# Side-chain replacements in a nanobody designed against a DNA methyltransferase

The target is 6-O-methylguanine-DNA methyltransferase from Saccharomycetales.

Target sequence: MNLDDEKKAFHYAVYDTVSRIPHGNVTTYGHIAYLIGRPQNSRQVGSSLKHLRYIRERLNQEGAGLGEVPWWRVVNSAGIISPRNFGEFEQATLLRGEGVVVSERHKMDLEQYGWFPDDVE

Starting nanobody, numbered sequentially along the chain: QVQLVESGGGLVQPGGRLRLSCAASGFTKRIIFMQWYRQSPGTERELVAAIFTRGGFADYGDSVKGRFTISRDNAKTTVYLEMNSLKPEDTATYYCSAWKPGGDYWGRGTQVTVSS

This is the structural model for those sequences.
């Protein structure tokens, strides 16, 4: 796979880290960026998740072994769903299916549903 | 204090071999990736190889695939770069980097010169 070589490690770290968000919890793009050692790259986390299907498939062709990546569990710092490839309604539906209360304005309570560990292991 | 220390650089003939080491110390949080980058004067820094510490996934720059191998020890605190079939084009300063929650760290680099 010849994705930009500097980006393969970034994408892998994003997907591995997002896969650890517990069912029924959410975190922010900024916190994922923090956990993977790229705290200034929250926008790039969003871009990585936007292209998840394509990039994960390419990484797995090289033996990455990535399973399901629960992209819907990542929201902005205000606890609000941002528009994406899949649309904000699909994300809200998936979160509600996990028991997360999502308002009509696509906002949720980060105090109640947030997942913000200092490290993942 | 957090440190990454590279070693193993030197002068070698074309077709030769070298083994670089990067020893990590002082980290209190889990290291996510360890990487080798290289840079020649007048060029941009180039990814050489990366290894994911949780599971051993490794990736390589196109110019070194098949010739270089990244690996790590059982304690996961030292990463190696086995460099075979070295070419003059591999001449560069080689830097070790580690990603961990909150940021990344870089070593001071080790020089590799491939010349007859």

All structures and outcomes here are computed, and none rests on a binding measurement.

Step 1. With F33->L in CDR1 and G103->Y in CDR3, computed binding goes down sharply. The binder's F33 rests against target A9, Y12 and A13, while its G103 only grazes target G37 and P39. The variant cannot be placed reliably, perhaps because leucine covers less of the helix or tyrosine crowds the loop. The starting design remains the current lead.

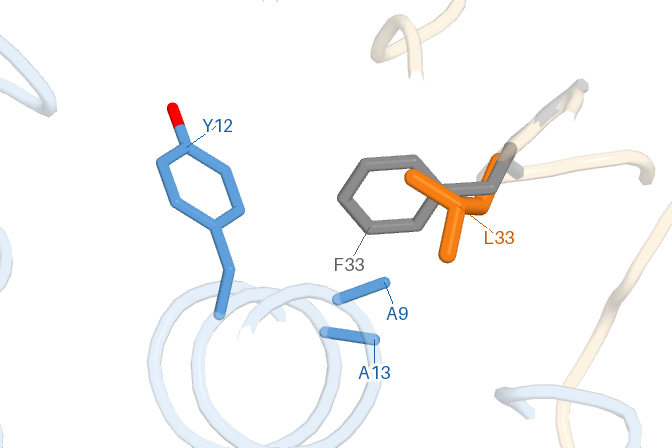
F33->L laid onto the starting pose near target A9, Y12 and A13, with the old side chain gray, the new one orange and target residues blue. Dashes in these pictures mark polar contacts in a single prediction; a bond that most other predictions lack is treated as absent in the text.

Step 2. The CDR2 replacements R54->H and F57->Y are expected to hurt badly and are dropped. In the lead, R54 forms a salt bridge with target D16, and F57 lies against target Y12, E62, G63 and A64. Histidine is shorter than arginine and mostly uncharged, and tyrosine adds a hydroxyl. Either could explain the uncertain pose.

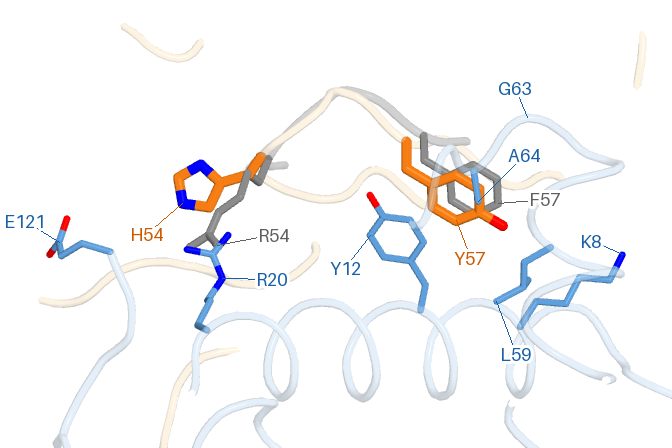
R54->H and F57->Y with target Y12, R20, G63 and A64.

Step 3. R30->H in CDR1 comes out far behind in the prediction and is discarded. The binder's R30 makes a backbone hydrogen bond to target D119 and a salt bridge with target E121. No dependable pose remains, which suggests that this acidic tail favors a long, positive side chain.

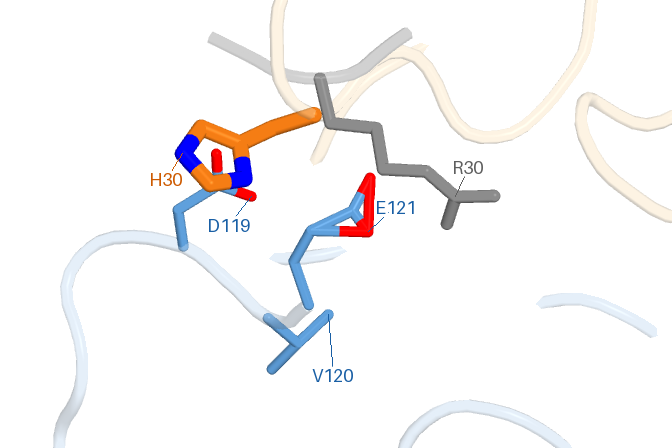
R30->H laid onto the lead's pose beside target D119, V120 and E121.

Step 4. Together, W99->H, P101->I and G102->P in CDR3 lower computed binding steeply and leave the pose unresolved. The lead, which stays, sets W99 against target A9, F10 and R38, and P101 against target Y34, L35 and D119. Its G102 shares a main-chain hydrogen bond with target Y34. Histidine offers less surface and proline has no amide hydrogen to donate, but their effects cannot be separated.

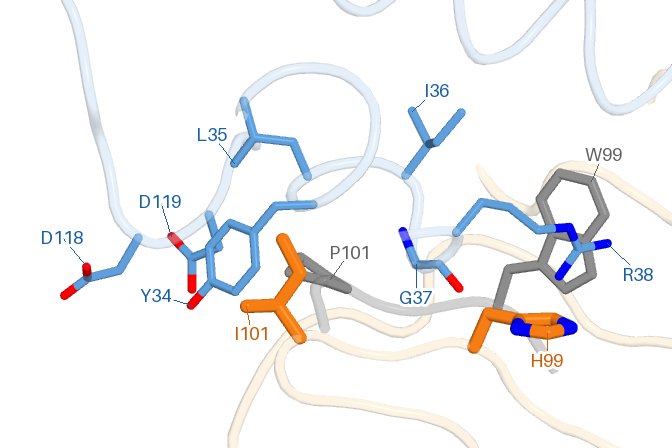
W99->H and P101->I with target Y34, L35, R38 and D119.

Step 5. F52->T in CDR2 is expected to hurt, so the lead is unchanged. Phenylalanine contacts target Y12 and D16, whereas threonine contacts A9 and Y12. The binder's R30 trades its hydrogen bond to target D119 for a salt bridge, and D59 gains a hydrogen bond to the backbone of target K8. However, binder K29 loses its salt bridge with target D118, and W99 leaves target F10. The smaller side chain probably lets the interface shift unfavorably.

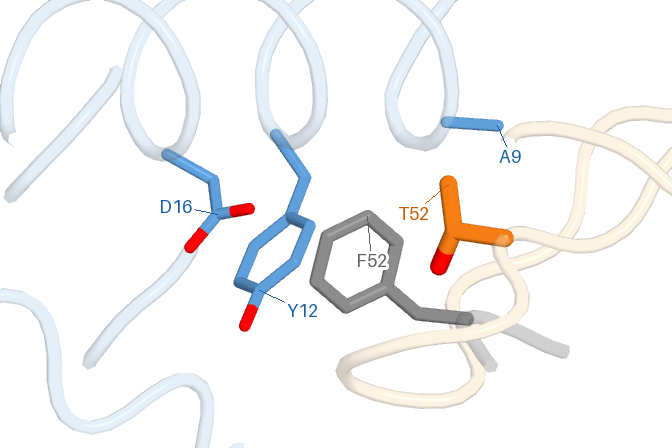
F52->T with target A9, Y12 and D16.

Step 6. Computed binding falls a long way with F52->L and F57->L, and neither is kept. Both binder rings lie against target Y12, and with two leucines the model finds no convincing arrangement. Hydrophobicity alone seems insufficient at one or both positions.

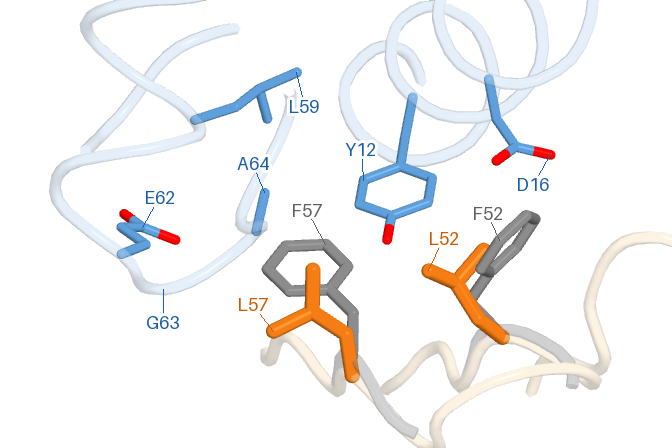
F52->L and F57->L laid onto the lead's pose near target Y12, D16, G63 and A64.

Step 7. R30->Y is expected to hurt severely and is set aside. Tyrosine cannot reproduce the salt bridge with target E121, and the pose becomes unreliable. As with histidine, the loss of charge and flexible reach is a plausible cause.

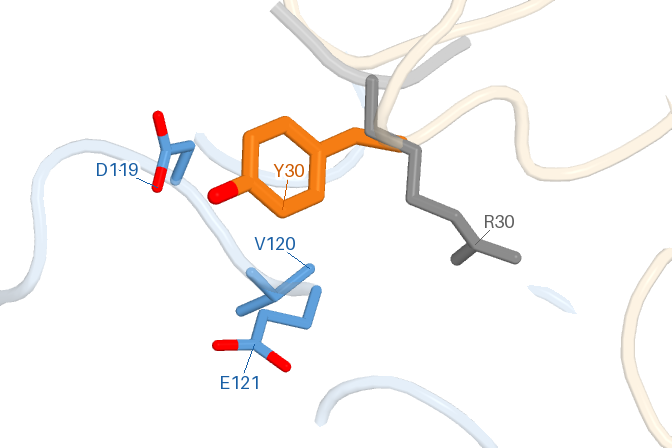
R30->Y with target D119, V120 and E121.

Step 8. P101->I with G102->F comes out far behind the lead in the prediction and is not adopted. The original pair fits against target Y34 and L35, but the variant has no trustworthy placement. Removing proline's rigidity or glycine's backbone freedom may distort this part of CDR3.

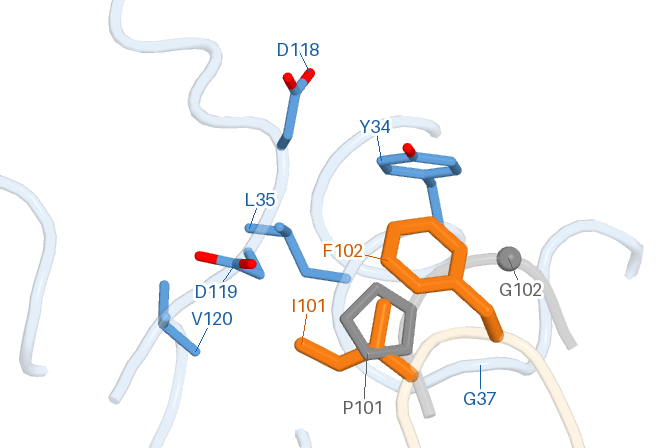
P101->I and G102->F with target Y34, L35 and D119.

Step 9. With F33->Y, K100->Q and D104->E, computed binding goes up, and the variant becomes the current lead. The binder's Y33 keeps target A9 but loses Y12 and A13. Q100, like the lysine before it, only brushes the target around Y34 and G37. E104 preserves the salt bridge with target R38, though not the packing against it. These contacts do not explain the gain, and no single replacement can be credited.

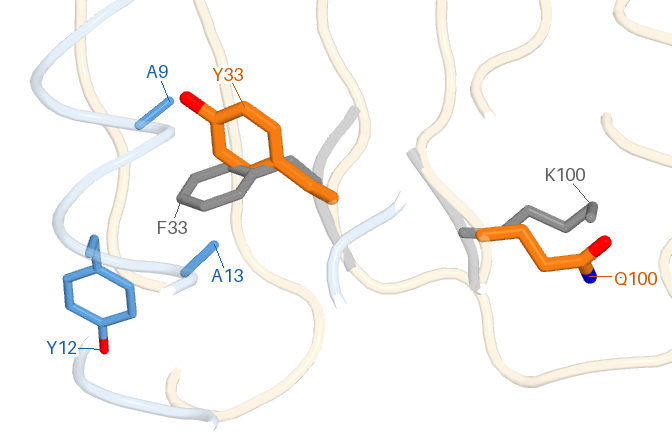
F33->Y and K100->Q, with target A9, Y12 and A13 drawn.

Step 10. R54->L, F57->Q and G102->S are expected to hurt greatly, and the step 9 lead stands. Leucine cannot pair with target D16, glutamine replaces the ring lying on target Y12, and serine may constrain the backbone that bonds to target Y34. Any of these could account for the poorly defined pose.

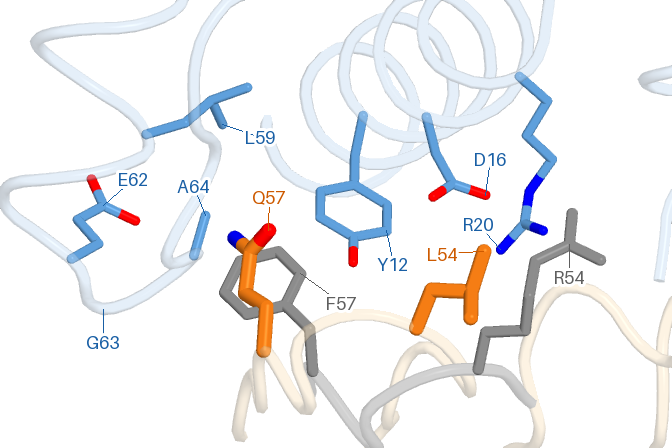
R54->L and F57->Q with target Y12, D16, R20 and A64.

Step 11. The CDR1 set K29->A, R30->Y and Y33->F sends computed binding far down and is dropped, with no reliable pose. In the lead, K29 hydrogen-bonds to target Y34 and pairs with target D118, so the set removes two positive charges facing the acidic tail. R30->Y, very costly alone in step 7, may be explanation enough.

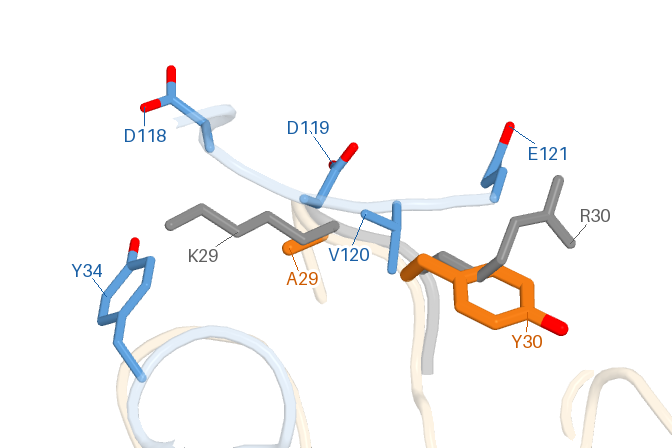
K29->A and R30->Y with target Y34, D118, D119 and E121.

Step 12. Combining R30->Y with F57->V puts the design far behind in the prediction, and the lead holds. Valine offers less surface to target Y12, G63 and A64. Because the salt bridge from binder R30 to target E121 is also removed, the uncertain pose says little about valine itself.

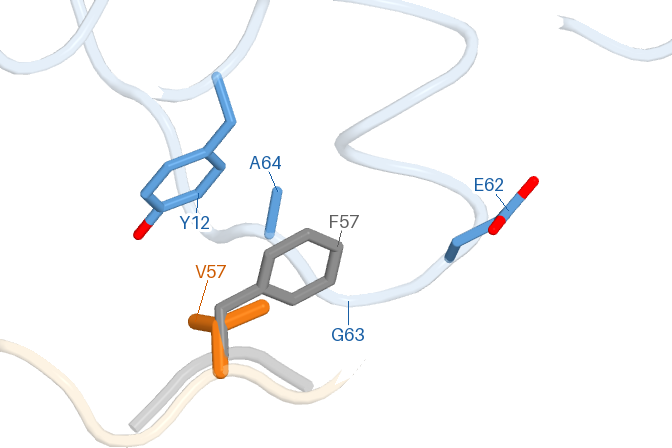
F57->V laid onto the lead's pose near target Y12, G63 and A64.

Step 13. R30->K, Y33->D and P101->Y cause a large drop in computed binding and are not retained. Lysine conserves the charge facing target E121, but aspartate puts a charge where a ring meets target A9, and tyrosine adds bulk near target Y34 and L35. The pose is unresolved, and whether lysine alone would serve remains open.

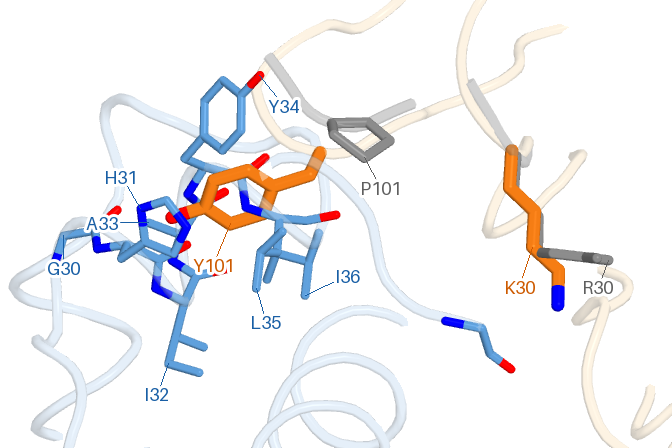
R30->K and P101->Y laid onto the lead's pose near target Y34, L35 and E121.

Step 14. D59->E in CDR2 leaves computed binding essentially level, and the lead keeps aspartate. D59 forms a salt bridge with target K8 but sits near the like charges of target D5 and E62. Glutamate gives up both the bridge and those close approaches, still touches K8, and hydrogen-bonds to the backbone of target A9. The gains and losses appear to cancel.

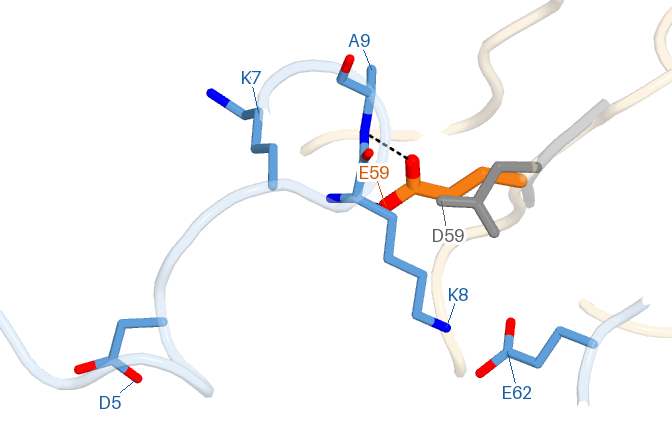
D59->E with target D5, K8, A9 and E62.

Step 15. R54->F and F57->M are expected to hurt heavily and are discarded. The binder loses the charge that pairs with target D16 and a ring that meets target Y12, and it can no longer be placed with confidence. As in steps 2 and 10, both positions change at once, so their shares are unknown.

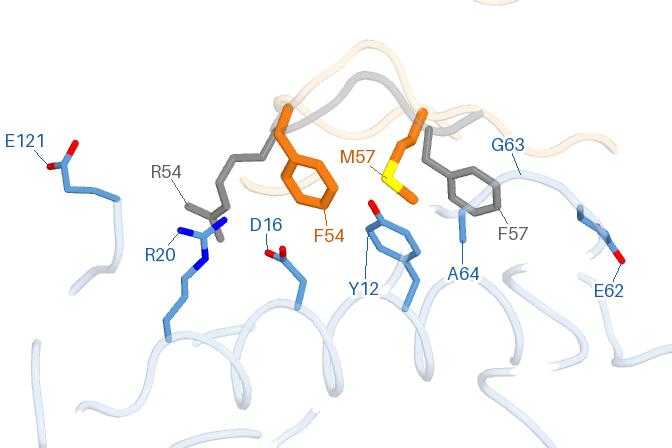
R54->F and F57->M laid onto the lead's pose near target Y12, D16, R20 and A64.

Step 16. Y33->F with G55->D comes out ahead in the prediction and becomes the current lead. The restored F33 again covers target A9, Y12 and A13. In CDR2, D55 hydrogen-bonds to target Y12, where glycine makes no steady contact. Binder F52 loses target A13, and F57 loses target G63. The recovered packing, the new bond or both may supply the gain.

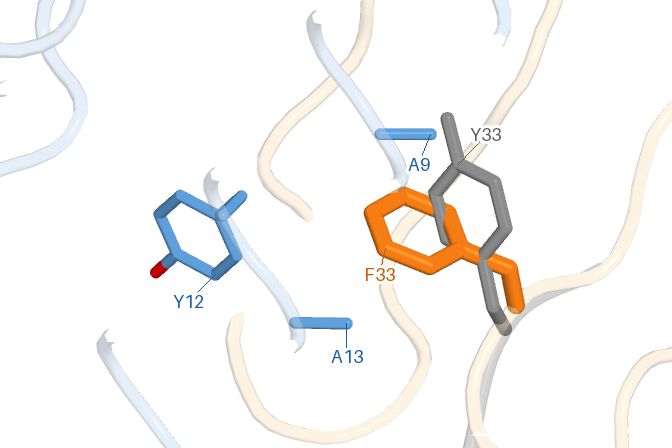
Y33->F with target A9, Y12 and A13.

Step 17. With A50->F in CDR2, computed binding goes up strongly, and the replacement is kept. Alanine makes no lasting contact, whereas phenylalanine reaches target K8 and A9. Binder L47 gains target E6, and F52 gains target A9 and A13 while leaving D16. Binder F33 gives up target Y12 and A13. The new ring probably fills a gap against the target's first helix, with its neighbors settling around it.

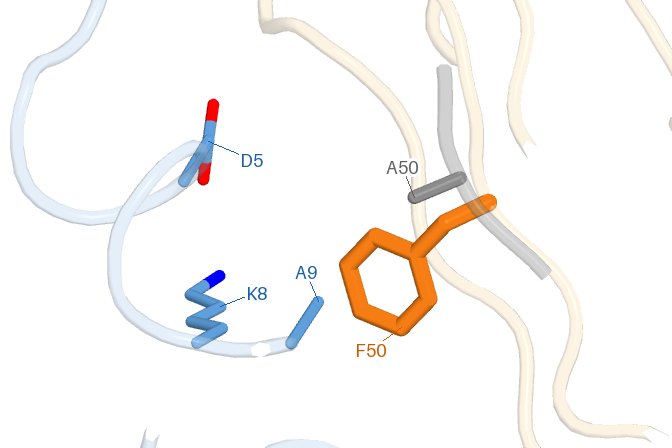
A50->F with target D5, K8 and A9.

The step 17 design is the best overall. It carries A50->F, G55->D, K100->Q and D104->E, has a confidently modelled interface, and is far ahead of the start in predicted binding.

Final nanobody: QVQLVESGGGLVQPGGRLRLSCAASGFTKRIIFMQWYRQSPGTERELVAFIFTRDGFADYGDSVKGRFTISRDNAKTTVYLEMNSLKPEDTATYYCSAWQPGGEYWGRGTQVTVSS

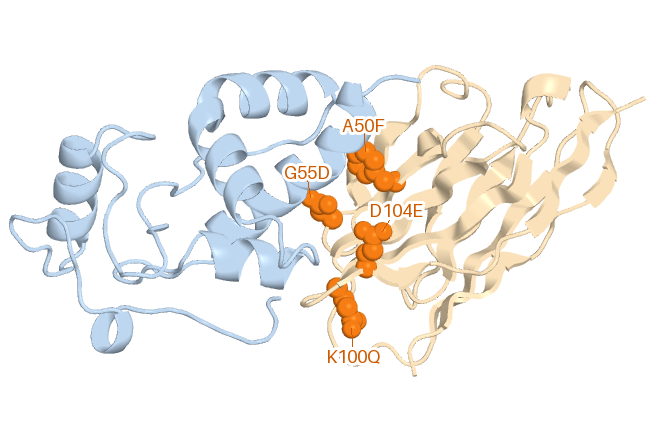
The final complex, with the target pale blue, the binder pale orange and the side chains that differ from the start as orange spheres.

For this target, the predictions favor aromatic cover of the helix bearing K8, A9, F10, Y12 and A13, supplied by binder F33, F50, F52, F57 and W99. Single replacements support a large ring at binder positions 50 and 52 most directly. They also support arginine at 30, facing the target's acidic tail at D119 and E121, although its salt bridge is absent from the final model.

Around this core, the favored design pairs binder R54 with target D16, D59 with target K8, and E104 with target R38. It hydrogen-bonds binder D55 to target Y12 and K29 to target Y34, and keeps the compact P101 and G102 against that same Y34. Glutamate serves about as well as aspartate at binder position 59. The predictions argue against histidine or tyrosine at 30 and threonine at 52. On the weaker evidence of combined replacements, they also disfavor changing R54 and F57 together or adding bulk at 101 and 102.